# An antibody Fv against a bacterial translation initiation factor

The target is a bacterial translation initiation factor, possibly a single domain of it, and the binder is an antibody Fv.

Target sequence: MQPASPPAIRIGRQTAGRGGKGVTVVVGLPLAGPQLEELCKTLKRKCGCGGTVRGRTIEIQGDQRDRLVAELLALGYRDVKKAGG

Starting design: VH: EVQLVESGGGLVQPGGSLRLSCAASGFTFSRFYMNWVRQAPGKGLEWVGEIAVKKYNYTTHYAESVKGRFTISRDDSKNSLYLQMNSLKTEDTAVYYCARTVKFYSGPTGATIYFDPWGQGTTVTVSS VL: DIVMTQTPLSLSVTPGQPASISCKSSQSLDSSNGKNSLNWVLQKPGQSPQRLIYEASNRFSGVPDRFSGSGSGTDFTLKISRVEAEDVGVYYCMQTWEDPTFGQGTKLEIK

Predicted complex (target, then binder):
Amino acid sequence: MQPASPPAIRIGRQTAGRGGKGVTVVVGLPLAGPQLEELCKTLKRKCGCGGTVRGRTIEIQGDQRDRLVAELLALGYRDVKKAGG
Amino acid sequence: EVQLVESGGGLVQPGGSLRLSCAASGFTFSRFYMNWVRQAPGKGLEWVGEIAVKKYNYTTHYAESVKGRFTISRDDSKNSLYLQMNSLKTEDTAVYYCARTVKFYSGPTGATIYFDPWGQGTTVTVSS
Amino acid sequence: DIVMTQTPLSLSVTPGQPASISCKSSQSLDSSNGKNSLNWVLQKPGQSPQRLIYEASNRFSGVPDRFSGSGSGTDFTLKISRVEAEDVGVYYCMQTWEDPTFGQGTKLEIK
């Protein structure tokens, strides 16, 4: 296994065990602890949806991938990519 | 060969300051998050903090036990990581290691994270 | 912080015999993909820590196949099928689900 450079911030969709609705998961953020919780609050407000922090990821209810790419870029994050279909 | 070498350890009194260095070679240092991890005598490992890369403005995060007293920085042009330790306490006595974060994604929502390599360590003794 | 609890804290093993080390986390380390944010690290006497296993069960290149990891959720195990003299050291589990934390370590000795 070769070491990789830091990947982009990825915004993917996970539907297993969610009754078909799913969640949008933001992975690779350079945040932890209170900073991550604060971003989660902001993204929940911007999307008008429920959400939570899990480990170092943010989950937002529904398929919010396009919206979250736009919101993270607007907040000044760089190298943000939509993942999945 | 991927290598990390720490230096700058020594004996310091409580309330003093010390600056540690970690020299990296064999990989593109600027592309990787870096960490400090410490080990008190006869004790286990304790994560001290991390520093991100330039595209994320070198954002840092620290363990609660050192927050406000320790500062992690890096100089990508010198392939070097630093730990500035201020207001040292006897409980900061430890061997200090630097470690490189390796991260890769598996699937749309999974991430794998581990440390590789680890440095050789440098010893800090805080004693009156 | 996620607390990692290792048992036993020390082990004395006759060469050729198996060894087993338990690691429990205070919260689940499972990702949505079924991967686990748990690593095993070995510190041989007088040496710095070195990588052993990532994602609970995946050996790093160069790690002998007598080492195996298993588990999910909060319960993880490292097994050595036949202990050799070179396996002496302290074994740590480490979670990377959030800010990394380590177990207390398990010292493995040859008797």

Binder residues are marked HC or LC for the heavy or light chain and numbered sequentially along each, without an antibody numbering scheme. All structures and binding outcomes here are computed, not measured.

The starting design holds the target's proline-rich N-terminus, Met1 to Pro7, mainly against its heavy-chain loops. CDR-H3 also reaches the target's strands, with HC Tyr105 on Arg10 and Val27, and HC Thr109 on Gly12, Arg13 and Val25. CDR-L3 lies along target Arg54 to Arg56. Salt bridges join HC Glu50 and LC Asp99 to target Arg56, and HC Lys55 to target Asp79. Each candidate is compared with the template, meaning the best design so far.

## 1. HC Thr109 to Glu

The HC Thr109 to Glu variant is predicted to be far less able to bind. The threonine rests on target Gly12, Arg13 and Val25, whereas the candidate cannot be placed reliably. A longer, charged side chain probably fits poorly against these strands.

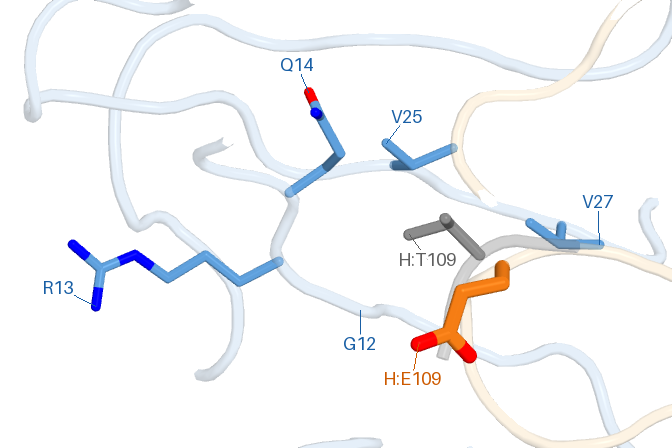
HC Thr109 to Glu, overlaid on the template's pose, with the old side chain gray, the new one orange, and target Gly12, Arg13 and Val25 blue. Dashes in these pictures mark polar contacts in a single prediction; the description keeps to bonds found in a majority of the models.

## 2. HC Tyr105 to Leu

The prediction for HC Tyr105 to Leu is a large setback. This CDR-H3 tyrosine lies against target Pro7, Arg10 and Val27 and hydrogen-bonds to the backbone of Ala8 and Val27. The candidate has no dependable pose, but leucine lacks both ring and hydroxyl, which plausibly explains the loss.

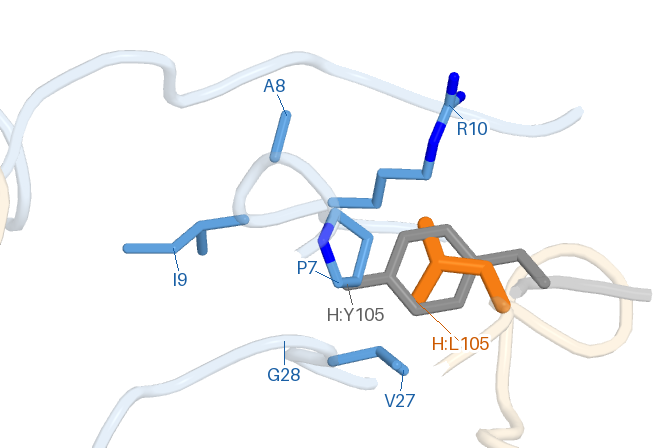
HC Tyr105 to Leu, with target Pro7, Ala8, Arg10 and Val27.

## 3. HC Lys103 to Ser

With HC Lys103 to Ser, modelled affinity goes down. The lysine, in CDR-H3, leans on target Pro7, and where the serine would sit is uncertain. Either the lysine's reach or its positive charge may be missed.

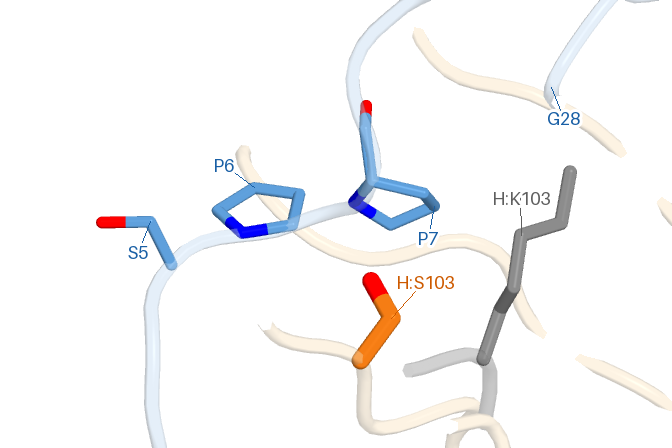
HC Lys103 to Ser, with target Ser5, Pro6, Pro7 and Gly28.

## 4. HC Phe104 to Met and HC Gly107 to Gln

Pairing HC Phe104 to Met with HC Gly107 to Gln is expected to leave the Fv much less able to bind. In the template's CDR-H3, the phenylalanine meets target Met1 and the glycine grazes target Arg10. No convincing complex emerges for the candidate. The ring may matter, or the loop may need glycine's flexibility, but the two effects cannot be separated.

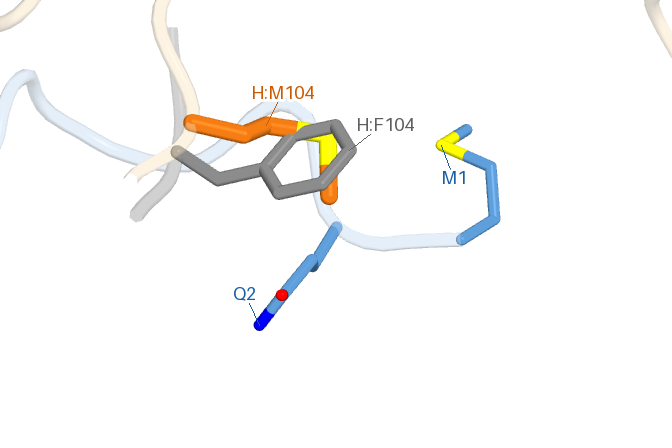
HC Phe104 to Met, with target Met1 and Gln2.

## 5. HC Lys55 to Ile

HC Lys55 to Ile amounts to a neutral change in predicted binding, and the template stays. The CDR-H2 salt bridge to target Asp79 gives way to glancing contact with Pro7 and Asp79, and some packing on target Met1, Ala4 and Pro6 also goes. The bridge apparently contributes little, as is common when water competes for the charges.

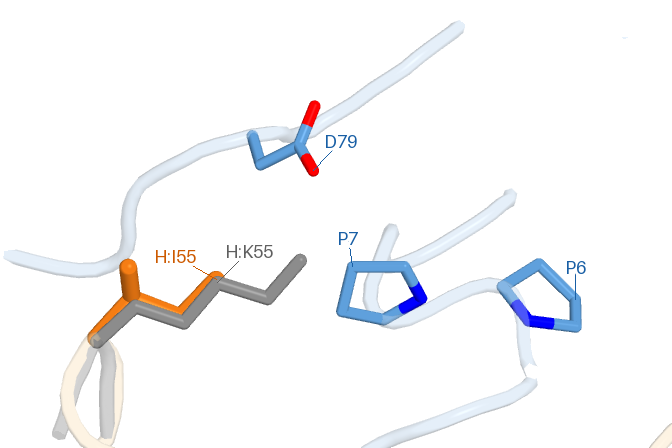
HC Lys55 to Ile, with target Pro6, Pro7 and Asp79.

## 6. HC Tyr114 to Asp

Under HC Tyr114 to Asp, computed affinity falls sharply. This CDR-H3 ring sits against target Met1. The candidate's placement is unresolved, but a short carboxylate would be a poor partner for a nonpolar methionine side chain.

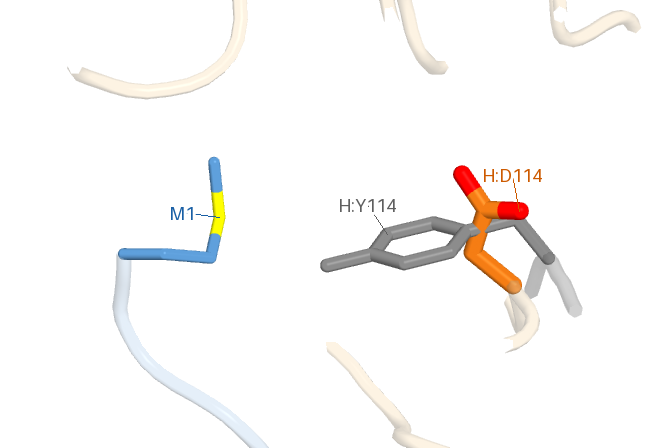
HC Tyr114 to Asp, with target Met1.

## 7. HC Glu50 to Tyr

The HC Glu50 to Tyr variant is predicted to bind far less well. The glutamate, in CDR-H2, pairs with target Arg56, and the candidate finds no trustworthy pose. A bulky neutral ring cannot form that salt bridge, which is the likely cost.

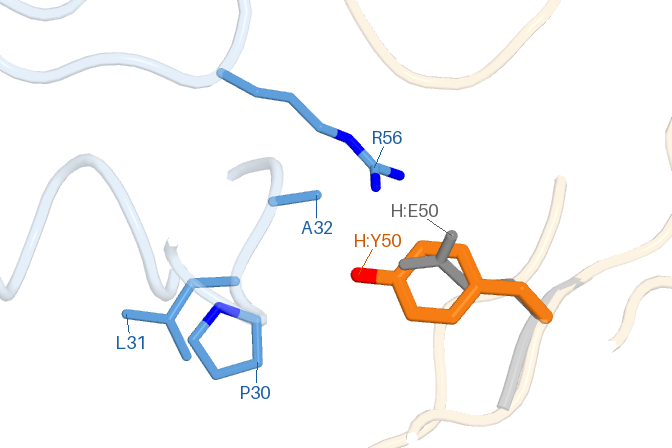
HC Glu50 to Tyr, overlaid on the template's pose, with target Pro30, Leu31, Ala32 and Arg56.

## 8. HC Pro108 to Trp

For HC Pro108 to Trp, the computed result is a major setback. The proline only skims target Arg10, Gly12, Arg13 and Ala83, and the tryptophan cannot be located with confidence. The indole may be too large here, or CDR-H3 may rely on proline to hold its shape.

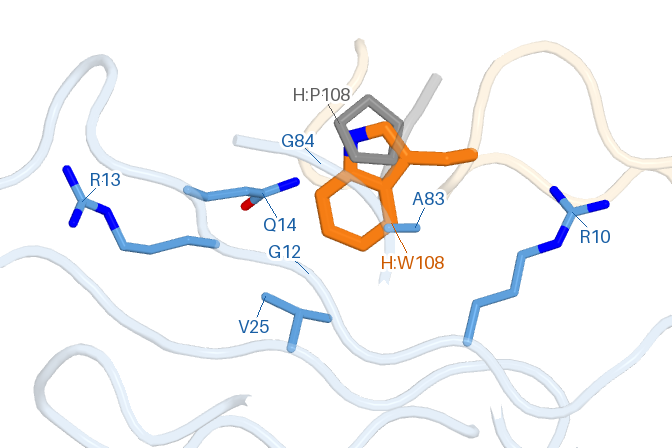
HC Pro108 to Trp, with target Arg10, Gly12, Arg13 and Ala83.

## 9. HC Val53 to Ile

With HC Val53 to Ile, predicted affinity holds steady. Either side chain at this CDR-H2 position rests on target Pro6, although HC Phe32 loses target Ala4 in the candidate. The extra carbon seems tolerated without benefit, and the template keeps valine.

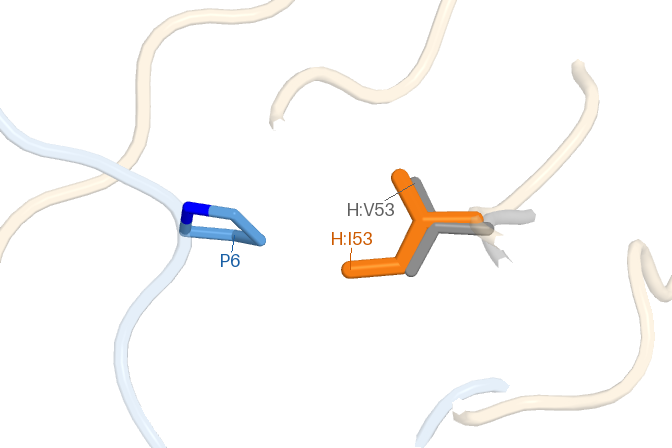
HC Val53 to Ile, with target Pro6.

## 10. HC Arg31 to Asn and HC Thr109 to Tyr

The candidate carrying HC Arg31 to Asn and HC Thr109 to Tyr is expected to bind much more weakly. In the template, the CDR-H1 arginine contacts target Ser5 and the threonine sits on target Gly12, Arg13 and Val25. The new contacts are uncertain. Crowding by tyrosine would agree with the glutamate result in candidate 1, though losing the arginine may contribute.

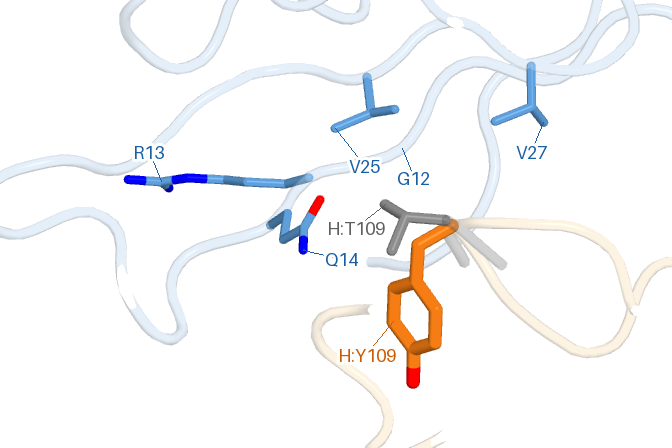
HC Thr109 to Tyr, with target Gly12, Arg13, Gln14 and Val25.

## 11. HC Arg31 to Ser and HC Gly107 to Lys

HC Arg31 to Ser with HC Gly107 to Lys is a large predicted setback. The original residues touch target Ser5 and, faintly, Arg10, while the candidate has no settled pose. Lysine could be repelled by target Arg10 or, like glutamine earlier, restrict the loop. Neither replacement is tested alone, so the cause stays open.

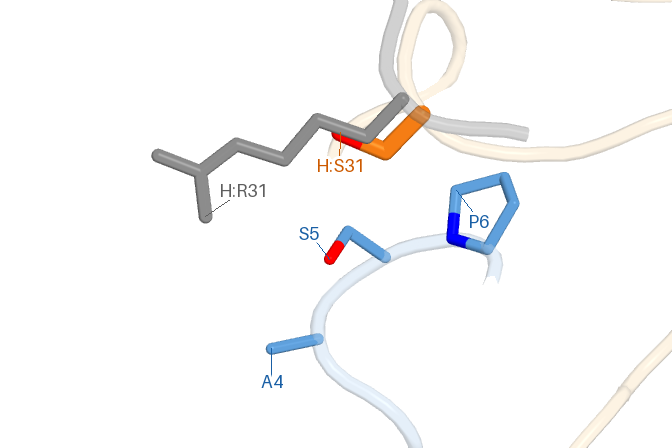
HC Arg31 to Ser, with target Ala4, Ser5 and Pro6.

## 12. HC Lys103 to Asp

Under HC Lys103 to Asp, modelled affinity drops steeply. The lysine lies on target Pro7, and no reliable arrangement emerges with aspartate. Serine and aspartate both shorten the side chain, so the heavier loss here suggests an added penalty for reversing the charge.

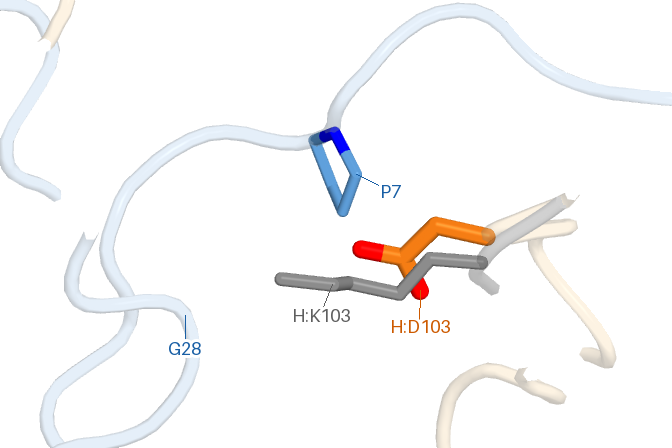
HC Lys103 to Asp, overlaid on the template's pose, with target Pro7 and Gly28.

## 13. LC Trp97 to Phe

The LC Trp97 to Phe variant is predicted to be better able to bind, and it becomes the template. Both CDR-L3 residues cover target Arg54 and Gly55 and make a main-chain hydrogen bond with the Arg56 backbone.

The differences lie elsewhere. HC Tyr33 gains target Pro30 and HC Pro108 gains target Ala83, while HC Phe32 loses target Ala4, HC Phe104 loses target Met1, and LC Asp99 gives up its bridge to target Arg56. The smaller ring may let the Fv settle differently, but its own contacts do not explain the gain.

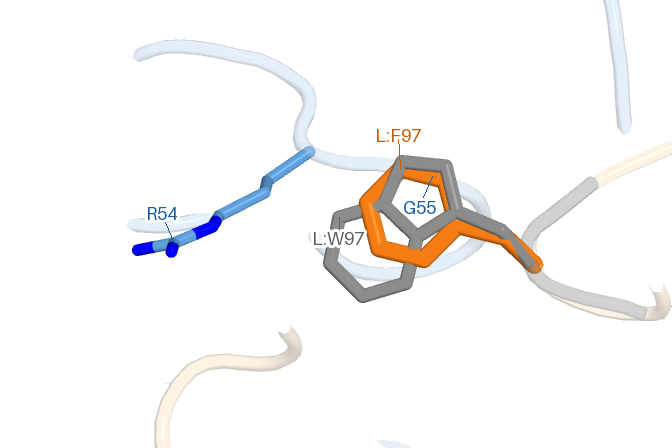
LC Trp97 to Phe, with target Arg54 and Gly55.

## 14. HC Phe32 to Thr and HC Thr109 to Asn

The computed verdict on HC Phe32 to Thr with HC Thr109 to Asn is a severe setback. In CDR-H1, the phenylalanine touches target Ser5, but its replacement makes no lasting contact, and neighbouring HC Tyr33 loses target Pro6 and Pro30. HC Asn109 keeps target Gly12, loses Val25 and hydrogen-bonds to the Arg13 backbone. The bridge from LC Asp99 to target Arg56 returns. Lost packing seems to outweigh these polar gains, though either replacement could be responsible.

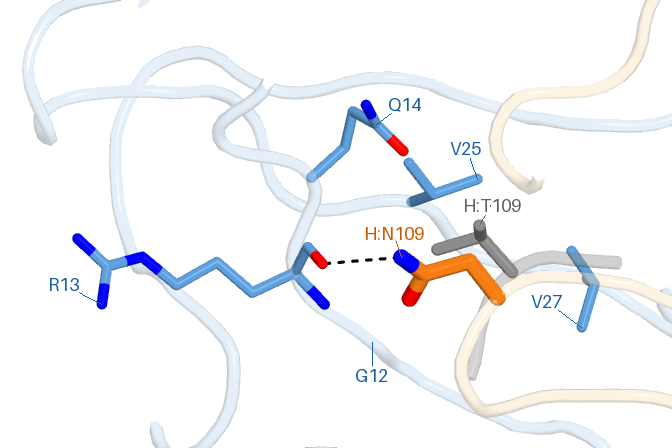
HC Thr109 to Asn, with target Gly12, Arg13 and Val25.

## 15. LC Asp99 to Leu

With LC Asp99 to Leu, predicted affinity rises greatly, and this candidate, which retains LC Phe97, becomes the template. The CDR-L3 aspartate, already without its salt bridge, only brushes target Ala32, whereas leucine packs against it. Exchanging an unpaired charge for a nonpolar contact probably makes this patch easier to bury. Elsewhere, a backbone hydrogen bond from LC Ser32 moves from target Gln14 to Arg18, and HC Tyr33 loses target Pro6.

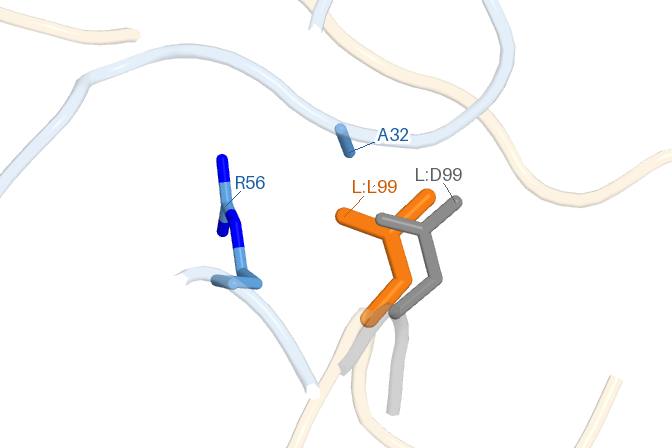
LC Asp99 to Leu, with target Ala32 and Arg56.

## 16. LC Asp30 to Val

The LC Asp30 to Val variant is expected to bind about as well as the template and is not carried forward. This CDR-L1 position hydrogen-bonds to target Arg54 through its backbone in both designs, which may be why the side chain matters little. HC Tyr33 regains target Pro6 without evident benefit.

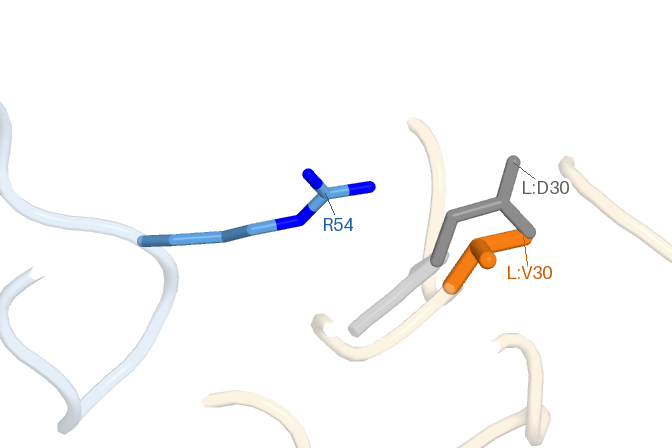
LC Asp30 to Val, with target Arg54.

## 17. HC Glu50 to Trp and LC Ser31 to Glu

Together, HC Glu50 to Trp and LC Ser31 to Glu are a large setback in modelled binding. Tryptophan lies against target Ala32 and Arg56 in place of the salt bridge, while the CDR-L1 residue stays at the fringe of target Arg54. Contacts appear between HC Tyr33 and target Pro6, HC Tyr105 and target Gly28, and the HC Gly107 backbone and target Arg10, but do not compensate. Candidate 7 makes the lost bridge the likelier cause, without clearing the light-chain replacement.

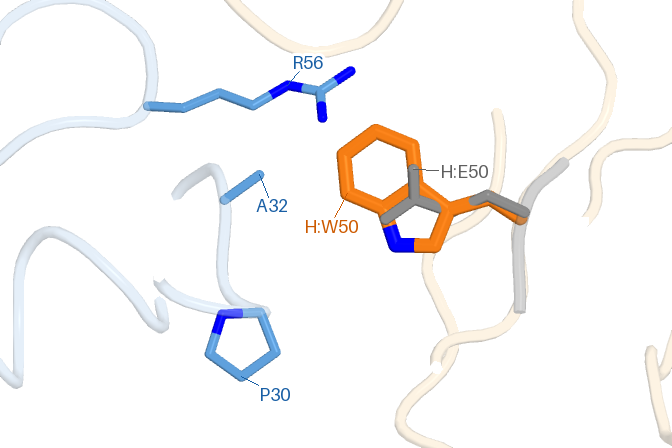
HC Glu50 to Trp, with target Pro30, Ala32 and Arg56.

## 18. HC Phe32 to Tyr and HC Ala111 to Leu

Under HC Phe32 to Tyr and HC Ala111 to Leu, computed affinity goes up, and both replacements are kept. The phenylalanine meets target Ala4 and Ser5 in this template, and the tyrosine keeps only Ser5. In CDR-H3, the alanine's slight contact with target Val27 gives way to equally slight leucine contacts with Ala4 and Gly28.

Around them, HC Lys55 hydrogen-bonds to the target Pro7 backbone, HC Thr59 meets target Pro30, and HC Lys103 pairs backbone to backbone with target Ala4. HC Val102 loses target Pro3, and HC Tyr105 no longer packs against target Val27. The gain may come from a better-seated target N-terminus, but neither replacement can be credited alone.

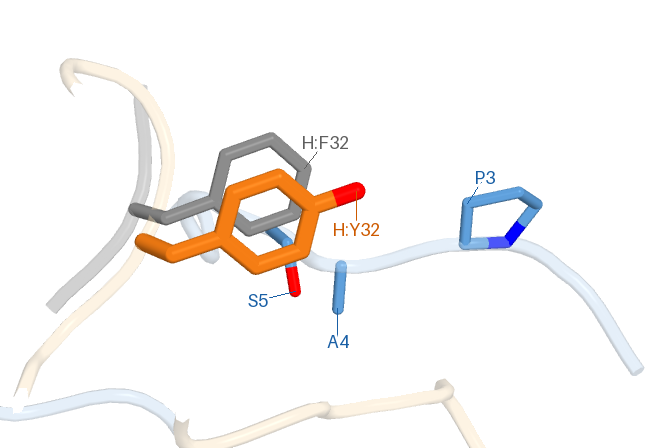
HC Phe32 to Tyr, with target Pro3, Ala4 and Ser5.

## The final design and what the target favors

The best design is candidate 18, which combines LC Trp97 to Phe, LC Asp99 to Leu, HC Phe32 to Tyr and HC Ala111 to Leu. It is predicted to bind far better than the start, with a confidently modelled interface.

Final design: VH: EVQLVESGGGLVQPGGSLRLSCAASGFTFSRYYMNWVRQAPGKGLEWVGEIAVKKYNYTTHYAESVKGRFTISRDDSKNSLYLQMNSLKTEDTAVYYCARTVKFYSGPTGLTIYFDPWGQGTTVTVSS VL: DIVMTQTPLSLSVTPGQPASISCKSSQSLDSSNGKNSLNWVLQKPGQSPQRLIYEASNRFSGVPDRFSGSGSGTDFTLKISRVEAEDVGVYYCMQTFELPTFGQGTKLEIK

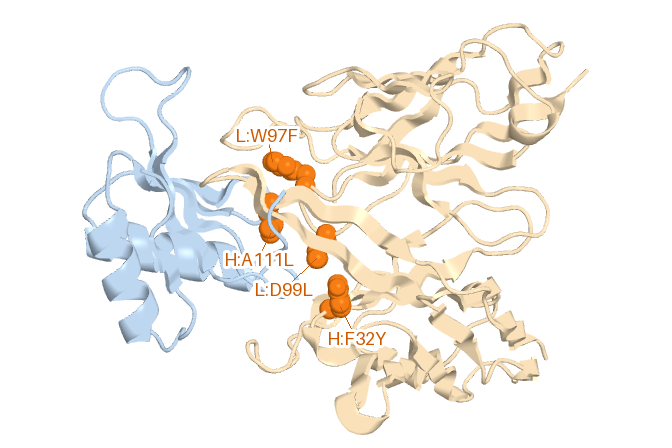
The whole final complex, with the target pale blue, the binder pale orange and the side chains that differ from the start as orange spheres.

The predictions favor a CDR-H3 that spans the target's N-terminus and the nearby strands. That means tyrosine at HC 105 for packing and hydrogen bonding, a long, positive side chain at HC 103, proline at HC 108 and compact threonine at HC 109. Tyrosine is also strongly preferred to aspartate at HC 114. An aromatic ring at HC 32 and the original HC Arg31, Phe104 and Gly107 look prudent, though that evidence comes only from paired replacements.

Around target Arg56, the predictions favor glutamate at HC 50 for the salt bridge, nonpolar leucine at LC 99 against target Ala32, and phenylalanine over tryptophan at LC 97. HC 53, HC 55 and LC 30 each tolerate the branched nonpolar residue tried there. The changes to avoid, on these predictions, are large aromatics at HC 50 or 108, longer side chains at HC 109, and acids at HC 103, 109 or 114.